# Side-chain swaps in a minibinder against a Roadblock/LAMTOR2 protein

The target is a Roadblock/LAMTOR2 domain-containing protein from Leotiomycetes.

Target sequence: MDQSSPQSSWSTTMARLSSKAGVVATVVIDSSLGSVIQTSGHYSISHSKSSQSANSARPATENGLGQLATGSSDLEELAAMVWKYVKSTEALIADIDSEDEIKLLRLRTRKHELVIAPDPKYILVVVHEISGV

Starting minibinder: SEEERRRIARLEANSLSILELRNGRILWIYKDKDGRYMLASDDGEEVELPKDKKERLKEAIKELLQ

Structure prediction before any mutation:
């Protein structure tokens, strides 16, 4: 019995969510734990506690990959914020009508739109650049 | 109706978050001109978020938006 089907299940869904132009990153999050299972691409947190190199405590041993030394590190921060947002939103919906379930969340930031597909096991996140920037 | 379509277009353009439910309903979360966080529904209802839900959602949204 093959129980690794979760990867094939969210691979198909992720592919559909990612088919639009402007995708810069994806994240798969464990819905119960809030931990990152998989990431791709990059995302910079423009309002993070140390979005500037001046406040970065990381020694500049020169990872050299653009402005983000560890793109997956910022995606992990994003994942934590998304997880909290999803859980808070699920609680709101349950208070309104406990039979309602969220299919898709879109969240807009100044430079990106997050498309979030929550489900009991996994939360899928696709990050799009907003066109016209 | 055209008024309803215009309302939907405004919500789509101005909302911080858009929620699609599995039953096909759509909800929007937006901040009105007085700074209140509002929950709008595609059936036309709009309510202010309860204060305890607003606080948790506001914190999560603030981290993501700023």

All structures and outcomes here are computed predictions, and binding has not been measured.

## 1. R22E

Binder loop residue Arg22 rests against target Glu101 and Lys103, forming a salt bridge with the glutamate. The swap ranks about level with the start, which remains the reference, meaning the best design so far. Glu22 loses the bridge but keeps the packing and backbone pairing, so the bridge appears dispensable.

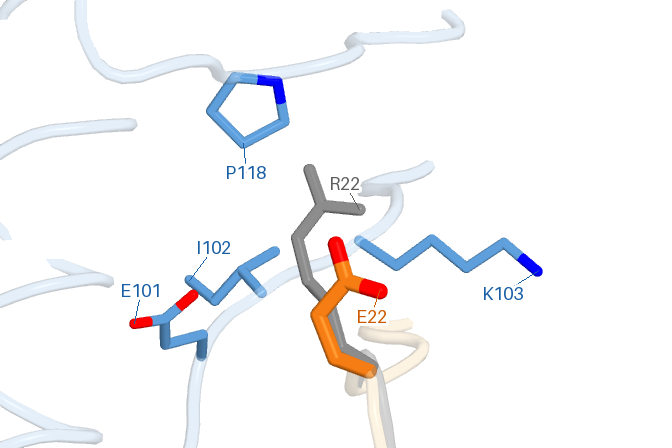
R22E beside target Glu101 and Lys103, with the old side chain gray, the new one orange and target residues blue. In every panel, a dashed line is a polar contact in that particular model; the text follows the consensus of the predictions, so the two can differ.

## 2. D52H+K53R+R56E

In the binder's second helix, Asp52 has no stable partner, Lys53 meets target Leu92 and Asp95, and Arg56 grazes target Ser88. The modelled interaction gets stronger, and this design becomes the reference. His52 and Glu56 hydrogen-bond to target Asp95 and Ser88, respectively, while Arg53 keeps the Asp95 salt bridge and adds packing against target Ala91. Together they may anchor the helix better, though no single swap can be credited.

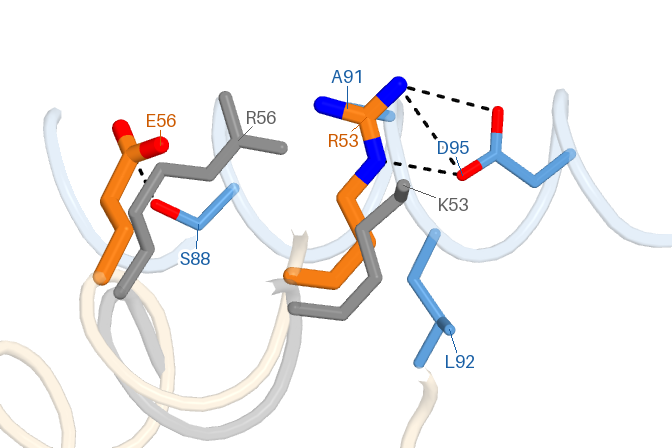
K53R+R56E beside target Ser88, Ala91, Leu92 and Asp95.

## 3. L21F

Leu21, on the binder's first strand, lies against target Ile93, Asp100 and Ile102. The variant ranks worse and is dropped. Phe21 also reaches target Glu101, but binder Glu20 stops packing against target Lys103, suggesting that the ring disturbs the strand's fit.

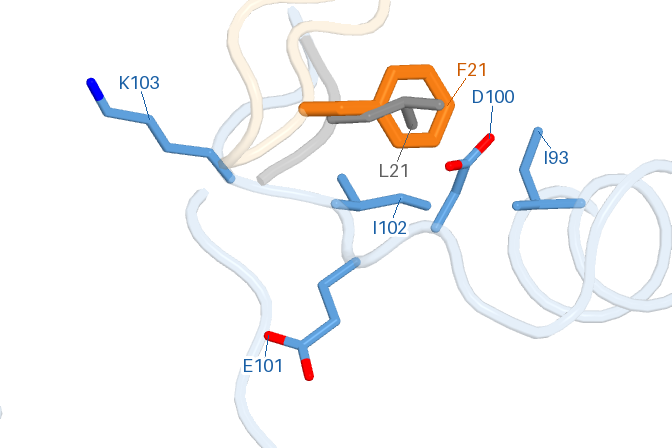
L21F among target Ile93, Asp100, Glu101 and Ile102.

## 4. N23L+L57Q+E63A

Binder Asn23 hydrogen-bonds to target Asp100, Leu57 contacts target Tyr85, Ser88 and Thr89, and Glu63 touches target Met81. The ranking hardly moves, so the reference stays. Leu23 holds Asp100 through packing and a backbone hydrogen bond, Gln57 hydrogen-bonds to Ser88 and Thr89, and Ala63 still touches Met81. These contacts may offset a lost salt bridge between binder Glu20 and target Lys103.

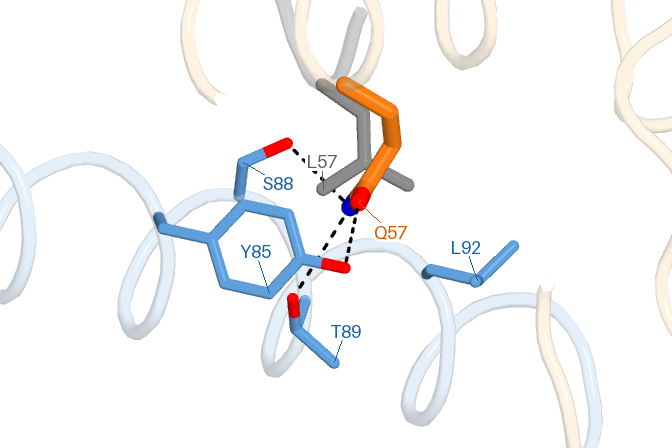
L57Q facing target Tyr85, Ser88 and Thr89.

## 5. L57P

Binder Leu57 sits in the second helix, against target Tyr85, Ser88 and Thr89. By the model, binding is about as likely, and the swap is not kept. Pro57 contacts target Ser88 and Leu92, while binder His52 and Arg53 lose contacts. Proline usually strains helices, and the contacts do not explain this tolerance.

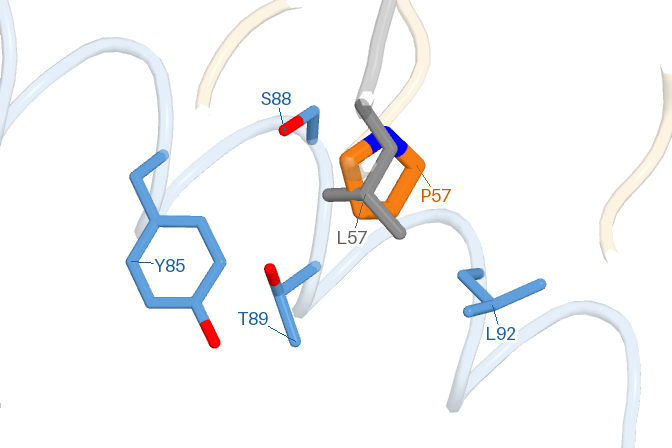
L57P near target Tyr85, Ser88, Thr89 and Leu92.

## 6. E12D+L19S

Glu12, in the binder's first helix, brushes target Arg106 and Arg108, while strand residue Leu19 packs against target Thr89, Ile93 and Leu105. The modelled interaction is essentially unchanged, and the reference stands. Asp12 makes a backbone hydrogen bond with Arg108, and Ser19 scarcely reaches the target. New packing between binder Leu27 and target Ile93 may compensate.

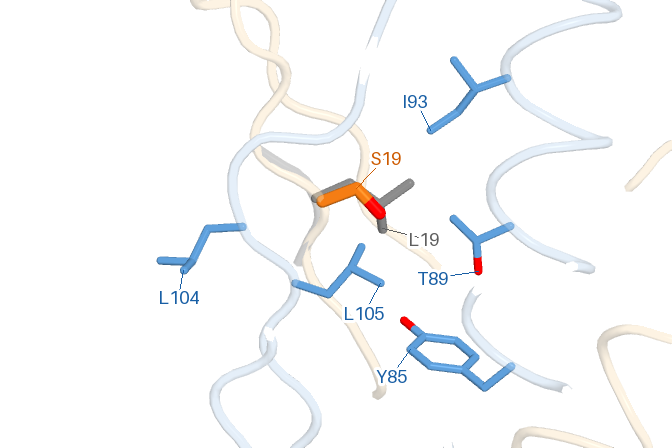
L19S near target Thr89, Ile93 and Leu105.

## 7. L21Y

Tyrosine replaces binder Leu21, which contacts target Ile93, Asp100 and Ile102. This design is less likely to bind, by the model, and is set aside. Tyr21 keeps those partners, but binder Glu20 loses its packing against target Lys103, as with phenylalanine. An aromatic ring is probably too bulky here.

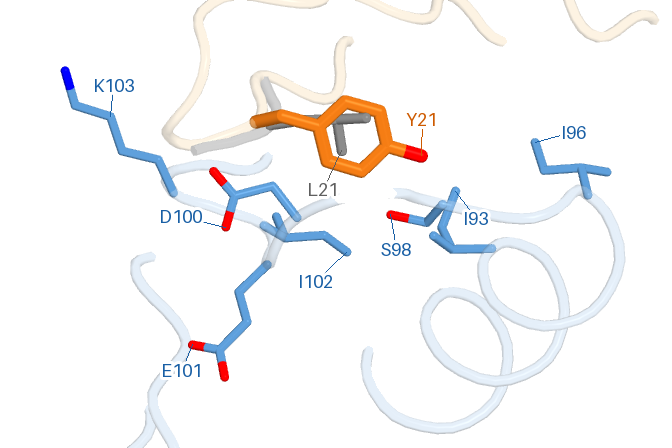
L21Y among target Ile93, Asp100, Ile102 and Lys103.

## 8. E12D+I29A

Binder Glu12 lightly touches target Arg106 and Arg108, and Ile29, on the second strand, grazes target Leu92. The pair ranks worse and is discarded. Asp12 again bonds with Arg108, Ala29 has no lasting target contact, and binder Pro50, Glu56 and Leu65 lose packing. Since E12D is tolerated in trial 6, suspicion falls on I29A, which may remove support within the binder.

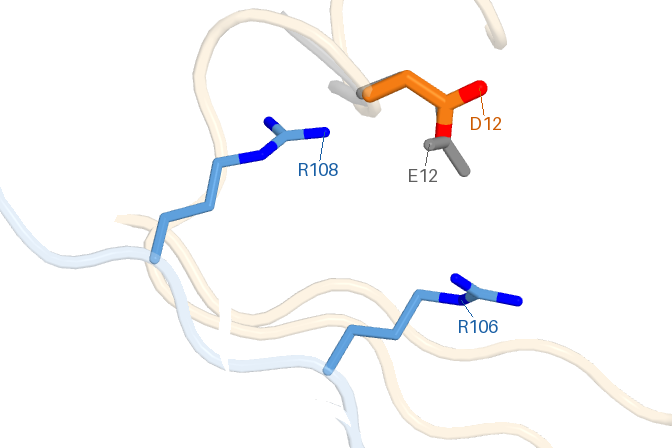
E12D beside target Arg106 and Arg108.

## 9. L19I+D34K

Binder Leu19 contacts target Thr89, Ile93 and Leu105, whereas loop residue Asp34 has no stable target partner. The design ranks better and becomes the reference. Ile19 packs against Thr89 and Leu105, and Lys34 stays off the interface. Isoleucine's preference for strands or the altered charge could help, but the contacts do not explain the gain.

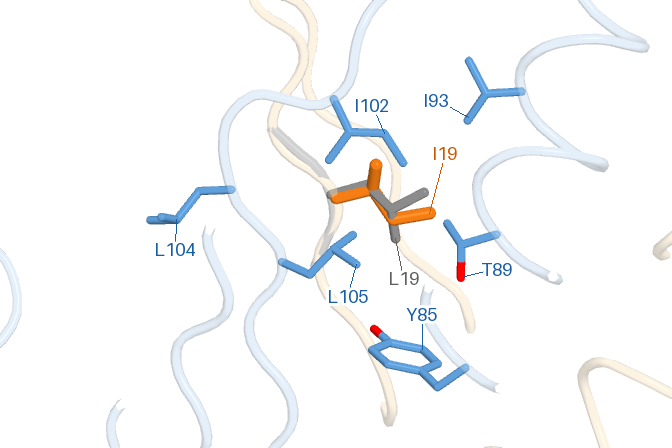
L19I facing target Thr89, Ile93 and Leu105.

## 10. S17E

Ser17, on the binder's first strand, hydrogen-bonds to target Tyr85. The modelled interaction holds steady, leaving the reference in place. Glu17 keeps that bond and reaches target Leu107. Gains may be balanced by losses elsewhere, including the packing of binder Leu39 and Leu49 against target Leu92.

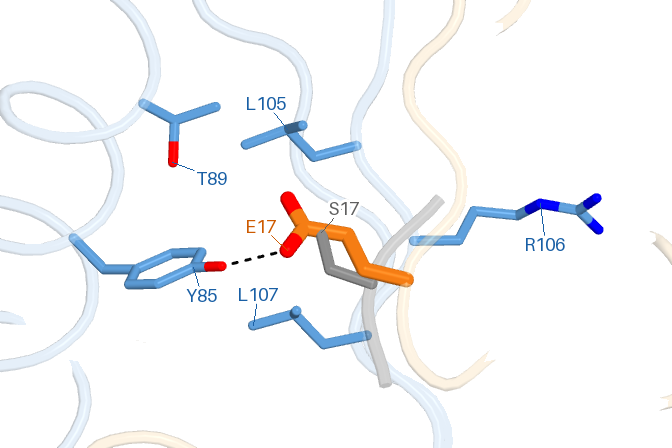
S17E beside target Tyr85 and Leu107.

## 11. E12A+R22T+P50Q

In the reference, binder Glu12 and Arg22 form salt bridges with target Arg106 and Glu101, respectively, and loop residue Pro50 touches target Leu92. The modelled interaction gets weaker, so the swaps are dropped. Ala12 and Thr22 keep their backbone bonds without the bridges, and Gln50 loses Leu92. Trial 1 suggests Arg22's bridge is expendable, so the other losses may matter more.

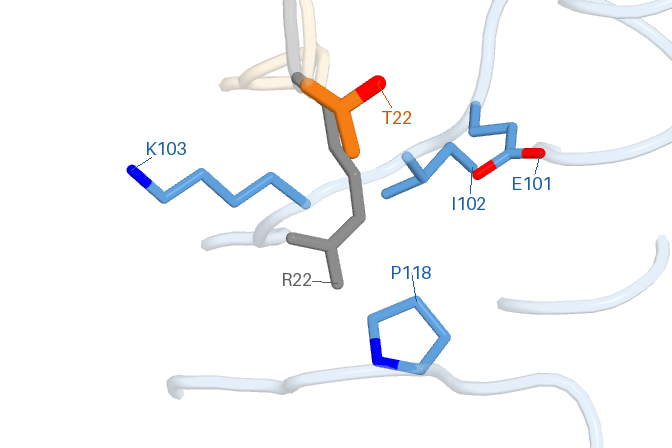
R22T near target Glu101 and Lys103.

## 12. L21F+R53E

Binder Leu21 meets target Ile93, Asp100 and Ile102, while Arg53 forms a salt bridge with target Asp95. By the model, binding becomes less likely, and the reference is retained. Phe21 behaves as in trial 3. Glu53 places a negative charge near Asp95, which also loses its hydrogen bond with binder His52. Repulsion may contribute, although L21F alone already ranks worse.

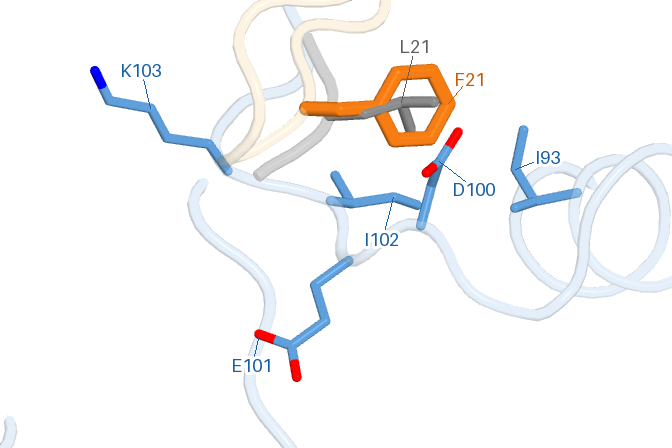
L21F beside target Ile93, Asp100, Glu101 and Ile102.

## 13. K54L

Lys54, in the binder's second helix, makes no lasting target contact. The variant is more likely to bind, by the model, and becomes the reference. Leu54 also stays clear of the target, but binder Leu16 and Ser17 gain hydrogen bonds to the backbone of target Arg108 and Arg106, respectively. The effect is probably indirect, perhaps through a steadier binder fold.

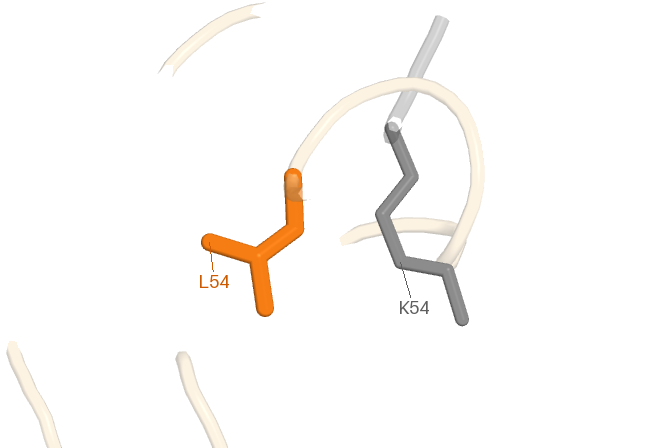
K54L, with no target residue near enough to draw.

## 14. L21V

Valine replaces binder Leu21 opposite target Ile93, Asp100 and Ile102. The design ranks about the same and is not adopted. Val21 keeps only the Asp100 contact, suggesting that avoiding bulk matters more here than filling the space.

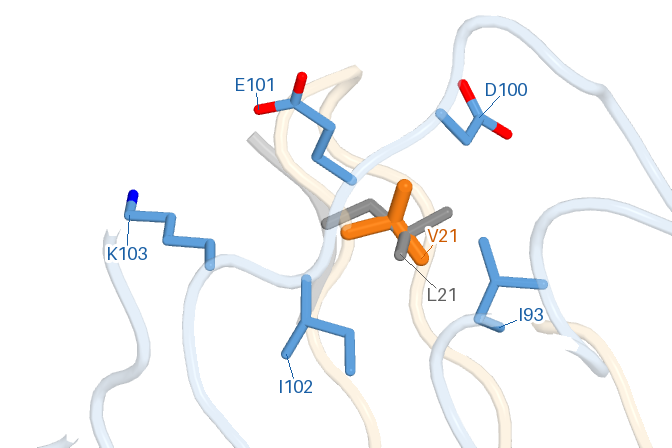
L21V near target Ile93, Asp100 and Ile102.

## 15. N14Q+I29S+I61Y

Binder Asn14 and Ile29 skim target Arg108 and Leu92, respectively, while Ile61, in the second helix, packs against target Tyr85 and Leu107. The combination ranks far worse and is rejected. Gln14 loses contact, Ser29 grazes Tyr85, and Tyr61 additionally reaches target Met81, Thr109 and Leu114. The ring may crowd the interface, or polar Ser29 may loosen the binder's core, but neither effect is isolated.

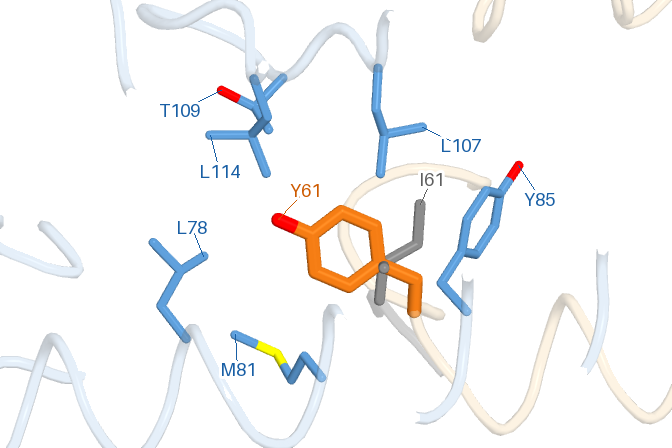
I61Y among target Met81, Tyr85, Leu107, Thr109 and Leu114.

## 16. N23Y

Binder loop residue Asn23 hydrogen-bonds to target Asp100. The modelled interaction changes little, and the reference stays. Tyr23 only brushes target Glu99 and Asp100, while binder Arg22 gains a backbone hydrogen bond with Asp100 that may replace the lost bond.

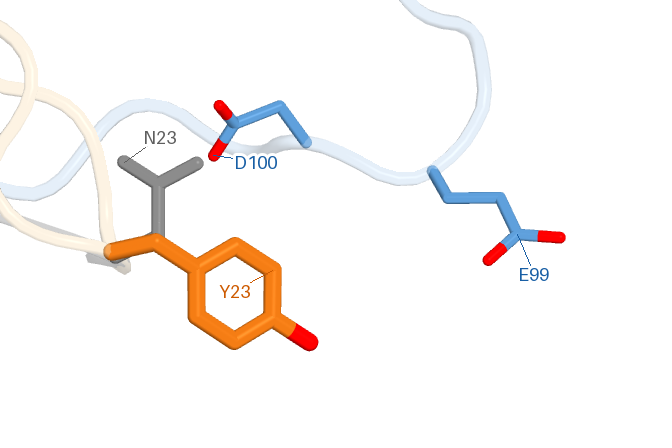
N23Y beside target Glu99 and Asp100.

## Final design and target preferences

The best design carries L19I+D34K+D52H+K53R+K54L+R56E and ranks far better than the start, with a confidently predicted interface.

Final sequence: SEEERRRIARLEANSLSIIELRNGRILWIYKDKKGRYMLASDDGEEVELPKHRLEELKEAIKELLQ

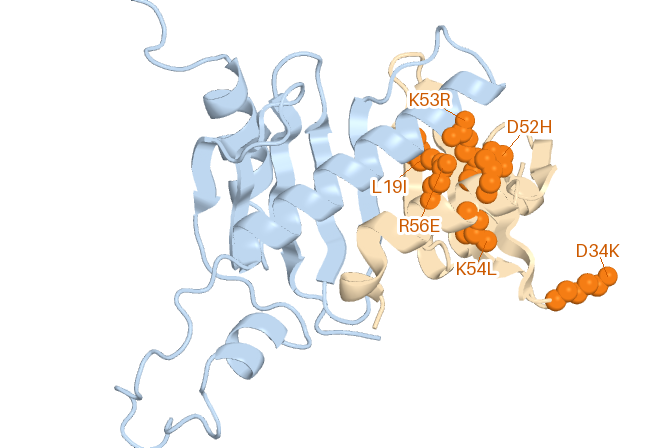
The final complex, with the target pale blue, the binder pale orange and side chains that differ from the start as orange spheres.

The predictions favor a binder whose residues 16 to 22 pair with the target backbone from Glu101 to Arg108. Aliphatic side chains suit this strand: isoleucine at 19 toward target Thr89 and Leu105, although serine is tolerated alongside E12D, and leucine or valine at 21. Serine or glutamate at 17 can hydrogen-bond to target Tyr85.

The favored second helix lays Leu57, Ala60, Ile61 and Leu64 over the largely hydrophobic surface around target Met81 and Tyr85, with position 57 accepting substitutes. Binder His52, Arg53 and Glu56 are favored as a group, with arginine answering target Asp95, and Leu54 helps without direct contact. Loop positions 22 and 23 are fairly permissive.

The predictions argue most clearly against aromatic rings at binder position 21. Combined swaps also caution against a negative charge at 53, a small residue at 29, tyrosine at 61, and losing the Glu12 and Arg22 salt bridges together with Pro50's packing.